Interviewer: How does a binder hold a surface that mixes charged side chains, exposed backbone and small nonpolar patches, each asking for different chemistry? That is the problem posed by this site on a bacterial RNA polymerase alpha subunit C-terminal domain-containing protein.

The target sequence is: MTAISKNKRTCKNGHHYFKTSDCPTCPICEAERKPDFGLLAVLSAPARRALESKNIKTVADLSQYTQREILSLHGIGPSSLPKLLEELNKNGLTFKDL

The starting minibinder, 81 residues long, is: SPEEMWDVLNELWELFKAAGVPNAEIVADDIEDEYDEAEPKSPEEAKEHFSKIVEEAGEKKLKKIFDEWIPKFIRVFRRNQ

In silico complex, binder last:
């Protein structure tokens, strides 16, 4: 257990977690930021952060991007597209045309 | 392709979420973050990093899912080297 203890970290909000890398992300803070519903709720944390890097928090924001642009984001794979399209369609929206 | 790696990682996330045990999403998110930040050079290195995260969670159900999933991750990793 000592190797795991050597990687123990405390974030600025007092959460304790373990990392083997220099990643500054506290997974507990990330989970607390996750909304209970809506676009970001259906995504894992890397995918949520990928959208957030483009200031995409709502389906209205998402509709301003083409499907290709979204697929190019780090953390997004093709299996996410049907989920994103479903969220857009629930709100009468689609991806931006090319 | 990098997209294949995100898809196989997302598969674990979905399996963990479906498991219904405490903190399953947090553990899966942490695995994906560790992959992204550590940039492992081999599937064995990645497995070692992920195993530490799963062991720390202390949930038998997550360990079982991880052990069943990891061979697929290794195959996809090797295909994309």
């Amino acid at each position: 257990m000592t190797a795991i203890s050597k990687n123990k970290r405390t974030c600025k909000n007092g959460h304790h977690y373990f990392k083997t890398s220099d990643c500054p992300t506290c997974p507990i803070c990330e989970a607390e930021r996750k909304p209970d519903f809506g676009l970001l709720a259906v995504l894992s944390a890397p995918a949520r952060r990928a959208l957030e890097s483009k200031n995409i928090k709502t389906v209205a924001d998402l509709s301003q991007y083409t499907q290709r642009e979204i697929l190019s984001l780090h953390g997004i794979g093709p299996s996410s597209l049907p989920k994103l399209l479903e969220e857009l369609n629930k709100n009468g929206l689609t991806f931006k045309d090319l | 392709s990098p997209e294949e790696m995100w898809d196989v990682l997302n598969e674990l996330w979905e399996l963990f979420k479906a498991a219904g045990v405490p903190n399953a999403e947090i553990v899966a998110d942490d695995i994906e973050d560790e992959y992204d930040e550590a940039e492992p050079k081999s599937p064995e290195e990645a497995k070692e990093h992920f195993s530490k995260i799963v062991e720390e969670a202390g949930e038998k159900k997550l360990k079982k899912i991880f052990d069943e999933w990891i061979p697929k991750f290794i195959r996809v990793f090797r295909r994309n080297q």

Designer: All structures and binding effects here are computed predictions, not experimental measurements. Each step makes one mutation in the incumbent, the best binder design so far, and is judged against it.

Interviewer: What comes of tyrosine in place of Asn10, in the binder's first helix?

Designer: It is computed to be neutral, so the starting design stays. Asparagine only grazes the target's Ser44 and Ser79. Tyrosine rests against Ser44 and hydrogen-bonds to the target's Val42 backbone, but the added contact brings no evident benefit.

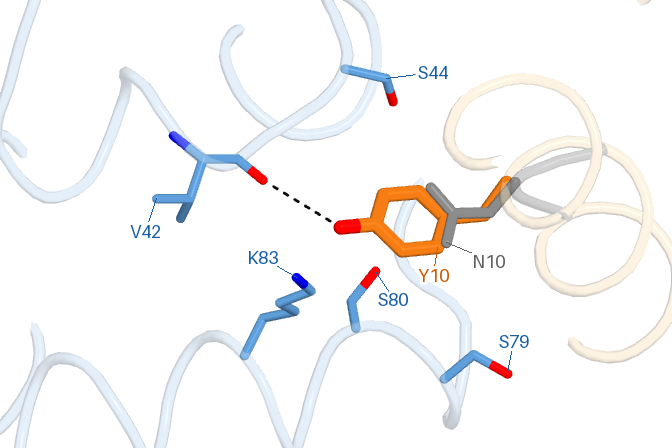
Tyrosine (orange) in place of Asn10 (gray), with target residues including Val42, Ser44 and Ser79 in blue. Dashes in these pictures mark polar contacts in a single prediction; a bond that most other predictions lack is treated as absent in the text.

Interviewer: And tyrosine in place of Glu37, in the second helix?

Designer: This is expected to be a much stronger binder, and it becomes the incumbent. Glutamate touches only Cys23 in a target loop, whereas the ring spans Asp22, Cys23 and Pro24. The binder's Glu34 also gains a hydrogen bond to the target's Thr20 backbone. A better fit to the loop may help, as may removing a negative charge near Asp22.

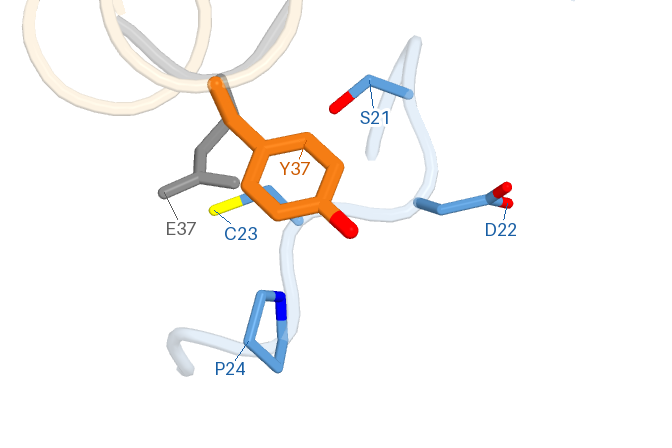
Tyrosine in place of Glu37, with the target's Asp22, Cys23 and Pro24.

Interviewer: What about leucine in place of Asp29, in the same helix?

Designer: That is computed to be highly unfavorable, and aspartate stays. It hydrogen-bonds to the target's Ala45 backbone. Leucine touches the target's Glu30, Ala31 and Ala45 but cannot make that bond, probably leaving a backbone group without a polar partner.

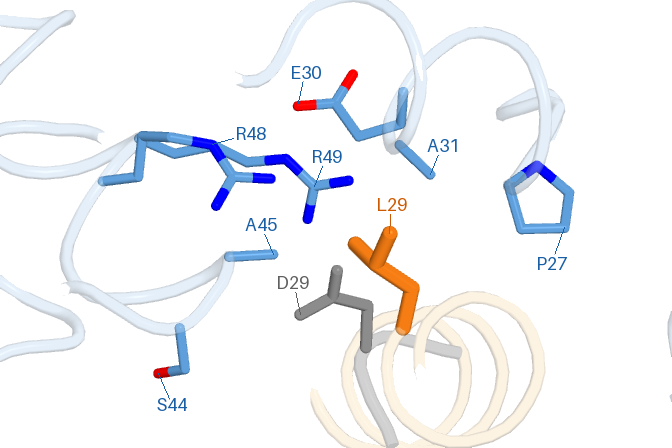
Leucine in place of Asp29, with the target's Glu30, Ala31 and Ala45.

Interviewer: In the third helix, how does valine fare in place of Glu56?

Designer: A weaker binder is expected, so the incumbent holds. Both side chains touch the target's Phe18, but only glutamate forms a salt bridge with its Lys6. Losing that charge pair may be the cost.

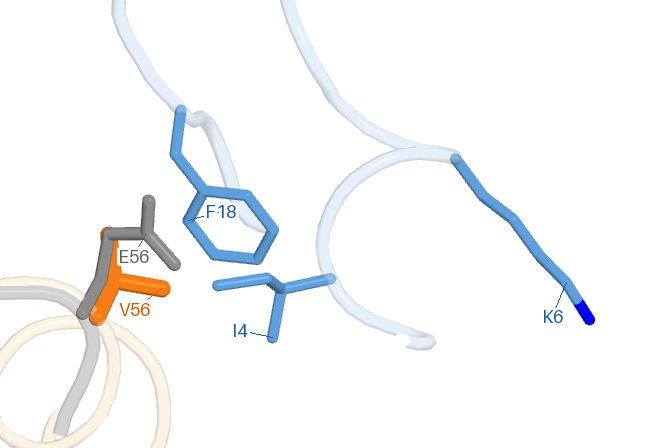
Valine in place of Glu56, with the target's Ile4, Lys6 and Phe18.

Interviewer: What does aspartate do in place of Trp6, in the first helix?

Designer: The mutation is computed to be unfavorable and is dropped. Tryptophan lies across the target's Pro46, His74 and Gly75. Aspartate reaches only Gly75, and its hydrogen bond to that backbone apparently cannot repay the surface that the broad ring covers.

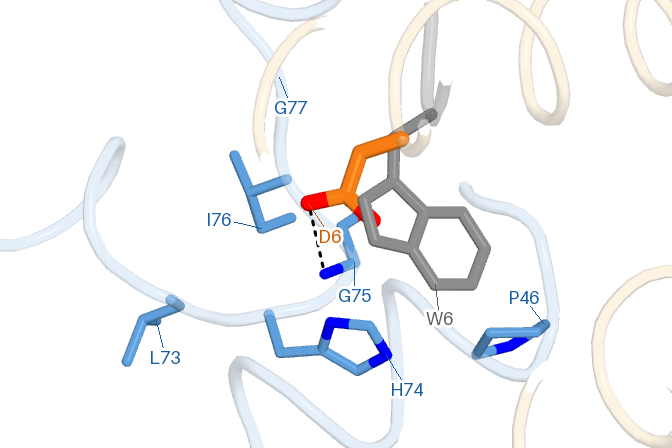
Aspartate in place of Trp6, with the target's Pro46, His74 and Gly75.

Interviewer: And methionine in place of Glu32, in the second helix?

Designer: This step is computed to be favorable, so Met32 joins Tyr37 in the incumbent. Glutamate hydrogen-bonds to the target's Ser44 and touches its Pro46. Methionine lies against both, while the binder's Asn10 picks up hydrogen bonds to the target's Ser44 and Gly75 backbone. A flexible nonpolar chain plausibly suits the proline ring, with another residue satisfying the serine.

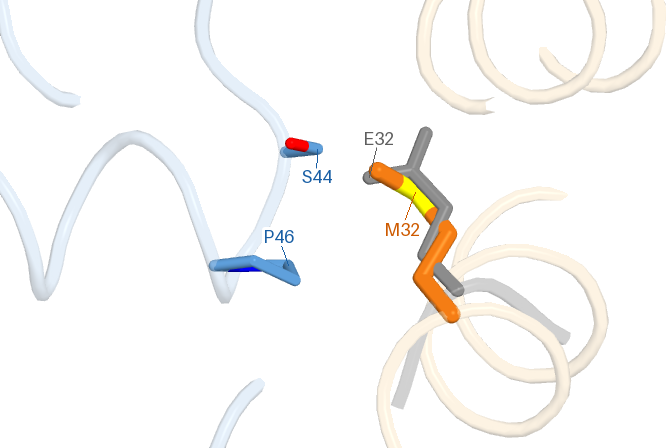
Methionine in place of Glu32, with the target's Ser44 and Pro46.

Interviewer: What happens with glycine in place of Tyr37?

Designer: The result is expected to be a much weaker binder and is set aside. The ring's contact with the target's Asp22, Cys23 and Pro24 dwindles to a faint brush with Ser21 and Cys23. Glycine offers no side chain and may also loosen the helix.

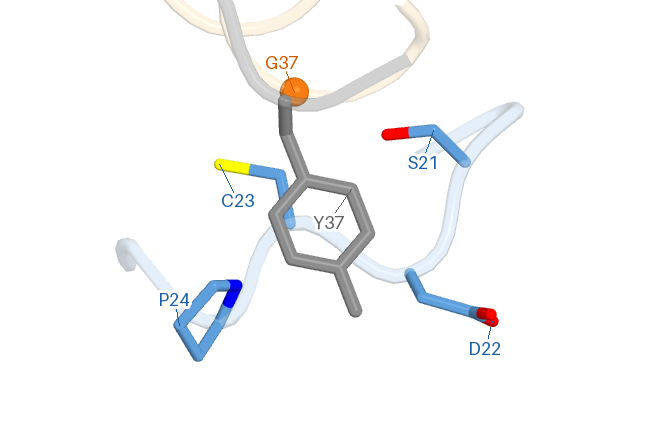
Glycine in place of Tyr37, with the target loop from Ser21 to Pro24.

Interviewer: How about aspartate in place of Ile26, in the second helix?

Designer: It is computed to be strongly unfavorable, so isoleucine remains. Aspartate trades nonpolar contact with the target's Pro27 and Ala31 for a salt bridge to its Lys34. The charge pair seems poor compensation for uncovering a hydrophobic patch.

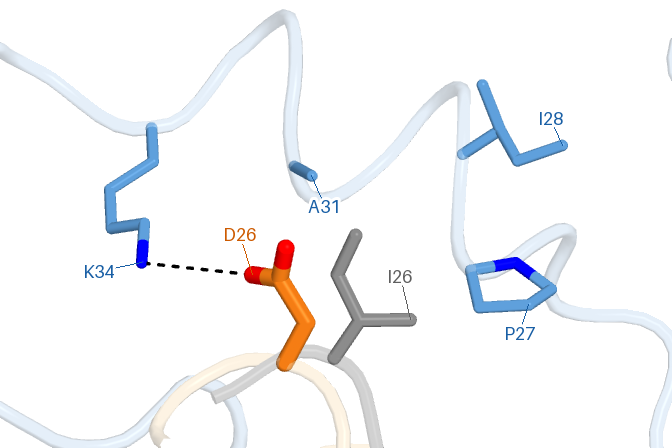
Aspartate in place of Ile26, with the target's Pro27, Ala31 and Lys34.

Interviewer: A turn along that helix, what of tyrosine in place of Asp30?

Designer: That is expected to be a weaker binder, and Asp30 stays. Tyrosine keeps contact with the target's Pro27, adds Tyr17 and Phe18, and hydrogen-bonds to the backbone of Phe18 and Thr20. However, aspartate's salt bridge to the target's Lys19 disappears, and the binder's Glu34 loses contacts with that loop. Those losses may outweigh the gains.

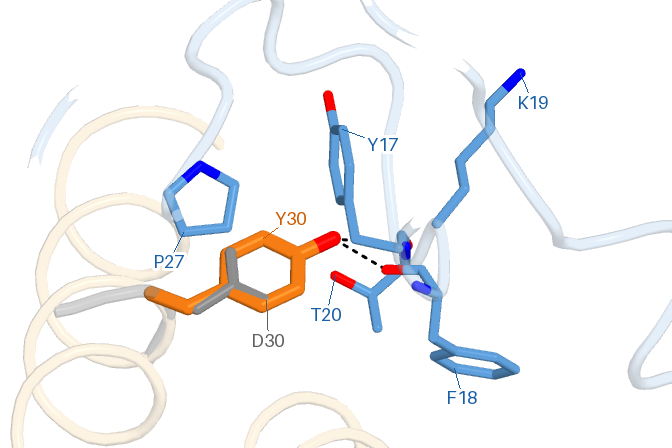
Tyrosine in place of Asp30, with the target's Phe18, Lys19, Thr20 and Pro27.

Interviewer: And leucine in place of Ile26?

Designer: Predicted binding is about level, leaving the incumbent as it is. Leucine keeps the target's Pro27 and exchanges Ala31 for Ile28, suggesting that this patch accepts more than one hydrophobic shape.

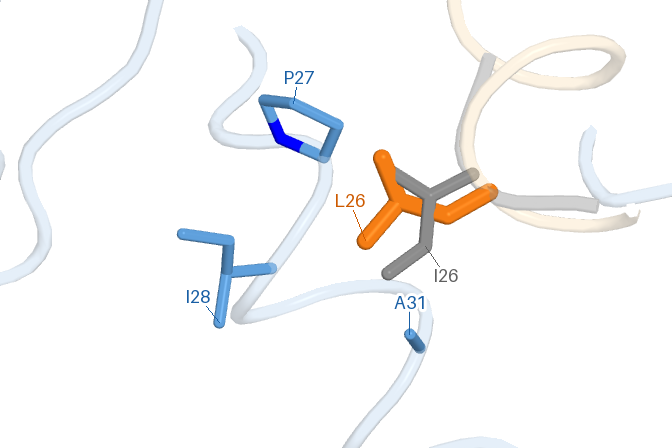
Leucine in place of Ile26, with the target's Pro27, Ile28 and Ala31.

Interviewer: In the first helix, what follows from tyrosine in place of Asp7?

Designer: A far weaker binder is expected, so aspartate is retained. It hydrogen-bonds to both the backbone and side chain of the target's Ser79, near the start of a helix, where a carboxylate is often welcome. Tyrosine still touches the target's Pro78 and Ser79 but makes neither bond, and the binder's Asn10 loses its hydrogen bonds too.

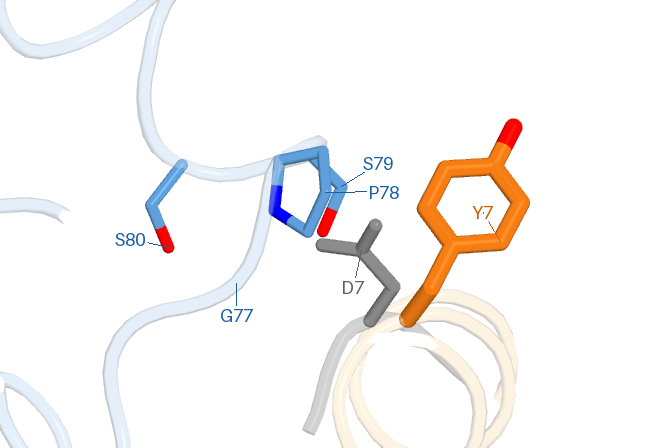
Tyrosine in place of Asp7, with the target's Gly77, Pro78 and Ser79.

Interviewer: What about valine in place of Tyr37?

Designer: Valine is computed to be unfavorable and is not kept. It holds the target's Cys23 but loses Asp22 and Pro24. Branching close to the backbone also tends to suit helices poorly, which may contribute.

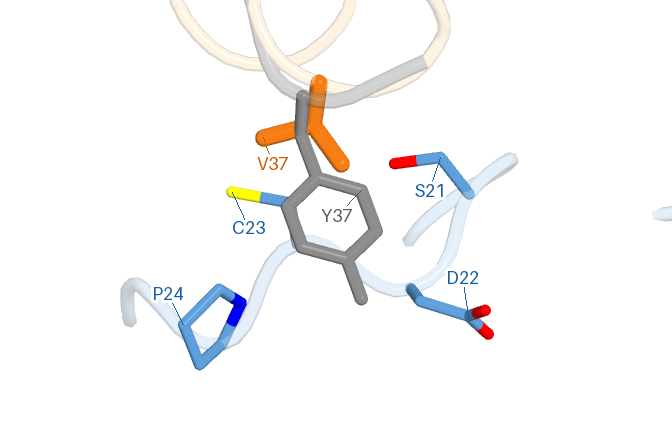
Valine in place of Tyr37, with the target's Asp22, Cys23 and Pro24.

Interviewer: And isoleucine in place of Tyr37?

Designer: This one is computed to be very unfavorable, so tyrosine stays. Where the ring covers the loop, isoleucine finds no lasting contact, and the binder's Glu34 and His49 lose hydrogen bonds to the target's Thr20. Hydrophobic bulk alone appears insufficient.

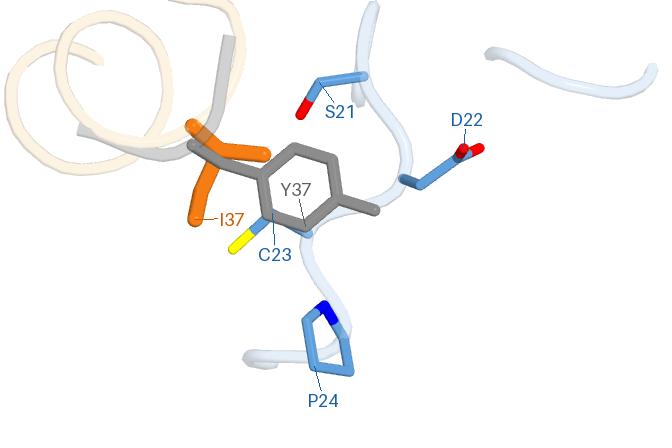
Isoleucine in place of Tyr37, with the target loop from Ser21 to Pro24.

Interviewer: How does histidine do in place of Asn10?

Designer: The step is computed to be neutral, and asparagine remains. Histidine preserves the hydrogen bond to the target's Ser44 but not the one to its Gly75 backbone, which therefore looks dispensable.

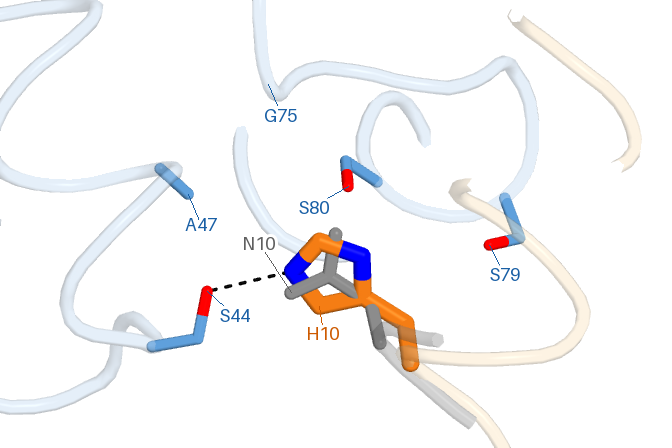
Histidine in place of Asn10, with the target's Ser44 and Gly75.

Interviewer: What comes of serine in place of Tyr37?

Designer: It is expected to bind about as well, so the incumbent keeps tyrosine. Of the ring's target partners, serine retains only Cys23. The binder's Glu48 and Lys52 gain hydrogen bonds to the target's Ile4 backbone, but they do so with valine too. The contacts do not explain why serine is tolerated.

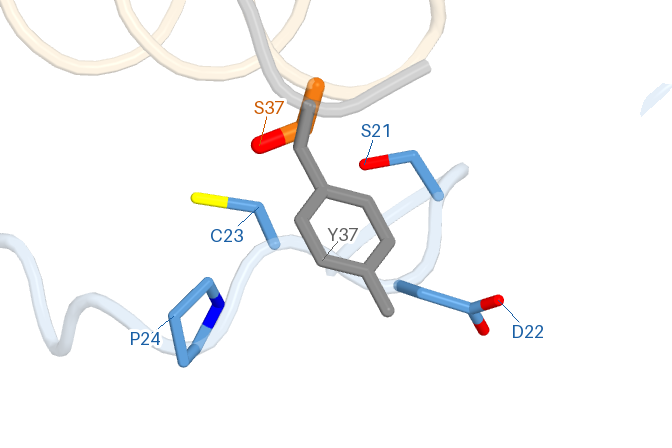
Serine in place of Tyr37, with the target's Asp22, Cys23 and Pro24.

Interviewer: And asparagine in place of Glu3, in the loop before the first helix?

Designer: A stronger binder is expected, and Asn3 enters the incumbent. Glutamate leans against the target's Pro78, whereas asparagine hydrogen-bonds to its Leu71 backbone. An amide can donate a hydrogen bond where a carboxylate cannot, which may explain the gain.

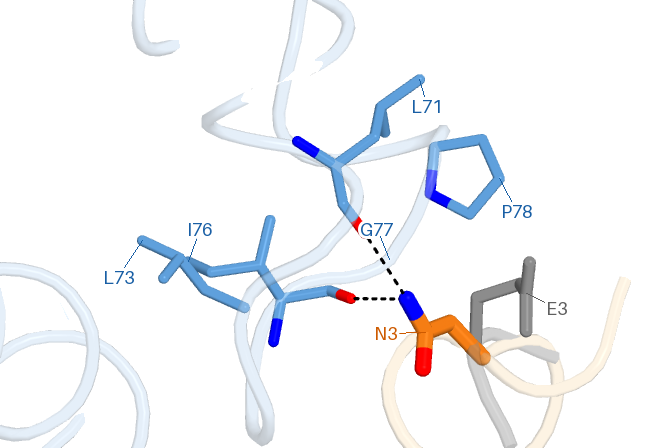
Asparagine in place of Glu3, with the target's Leu71 and Pro78.

Interviewer: What does alanine do in place of Asp7?

Designer: It is computed to be unfavorable and is left out. Alanine touches the target's Pro78 and hydrogen-bonds to Ser79 through its own backbone, but the carboxylate's hold on that serine is gone. As with tyrosine, that loss is the likely cost, though the penalty here is smaller.

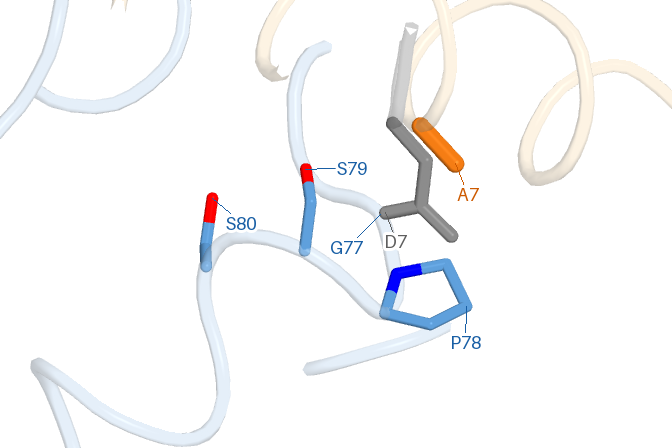
Alanine in place of Asp7, with the target's Gly77, Pro78 and Ser79.

Interviewer: And glutamate in place of Asp29?

Designer: Computed binding is essentially unchanged, so Asp29 stays. Both acids touch the target's Ala45 and hydrogen-bond to its backbone. Set beside leucine, this suggests that the carboxylate matters more than chain length.

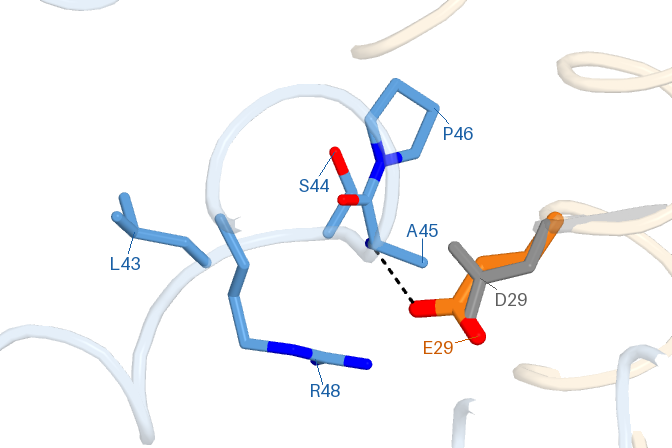
Glutamate in place of Asp29, with the target's Ser44, Ala45 and Arg48.

Interviewer: Which design comes out best overall?

Designer: The one carrying Asn3, Met32 and Tyr37. It is expected to be a much stronger binder than the start, and its interface is modelled with confidence.

Its sequence is: SPNEMWDVLNELWELFKAAGVPNAEIVADDIMDEYDYAEPKSPEEAKEHFSKIVEEAGEKKLKKIFDEWIPKFIRVFRRNQ

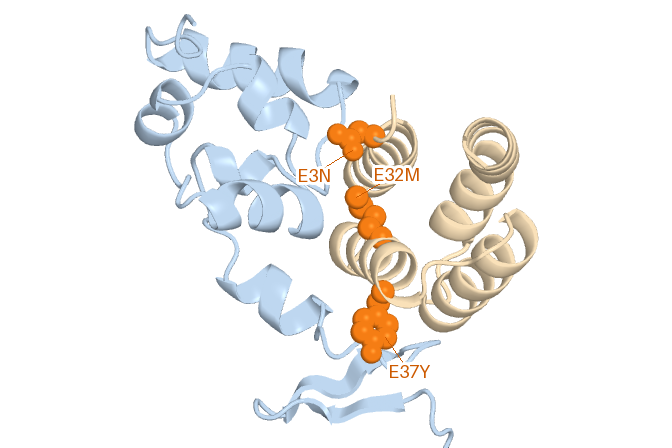
The whole final complex, with the target pale blue, the binder pale orange and the side chains that differ from the start as orange spheres.

Interviewer: What does this target want from a binder?

Designer: The predictions favor acidic binder residues where the target offers specific polar partners: Asp7 at Ser79, either acid at position 29 against the Ala45 backbone, Asp30 at Lys19, and Glu56 near Lys6. They favor nonpolar cover around the target's prolines, with Trp6 and Met32 at Pro46, and isoleucine or leucine at position 26 against Pro27.

Asparagine is preferred to glutamate at binder position 3, while position 10 accepts asparagine, histidine or tyrosine. Position 37 does best with tyrosine or serine, and worse with glutamate, glycine, valine or isoleucine. Above all, the predictions argue against putting aspartate on the nonpolar patches, or trading a well-paired carboxylate for a side chain that simply touches more of the target.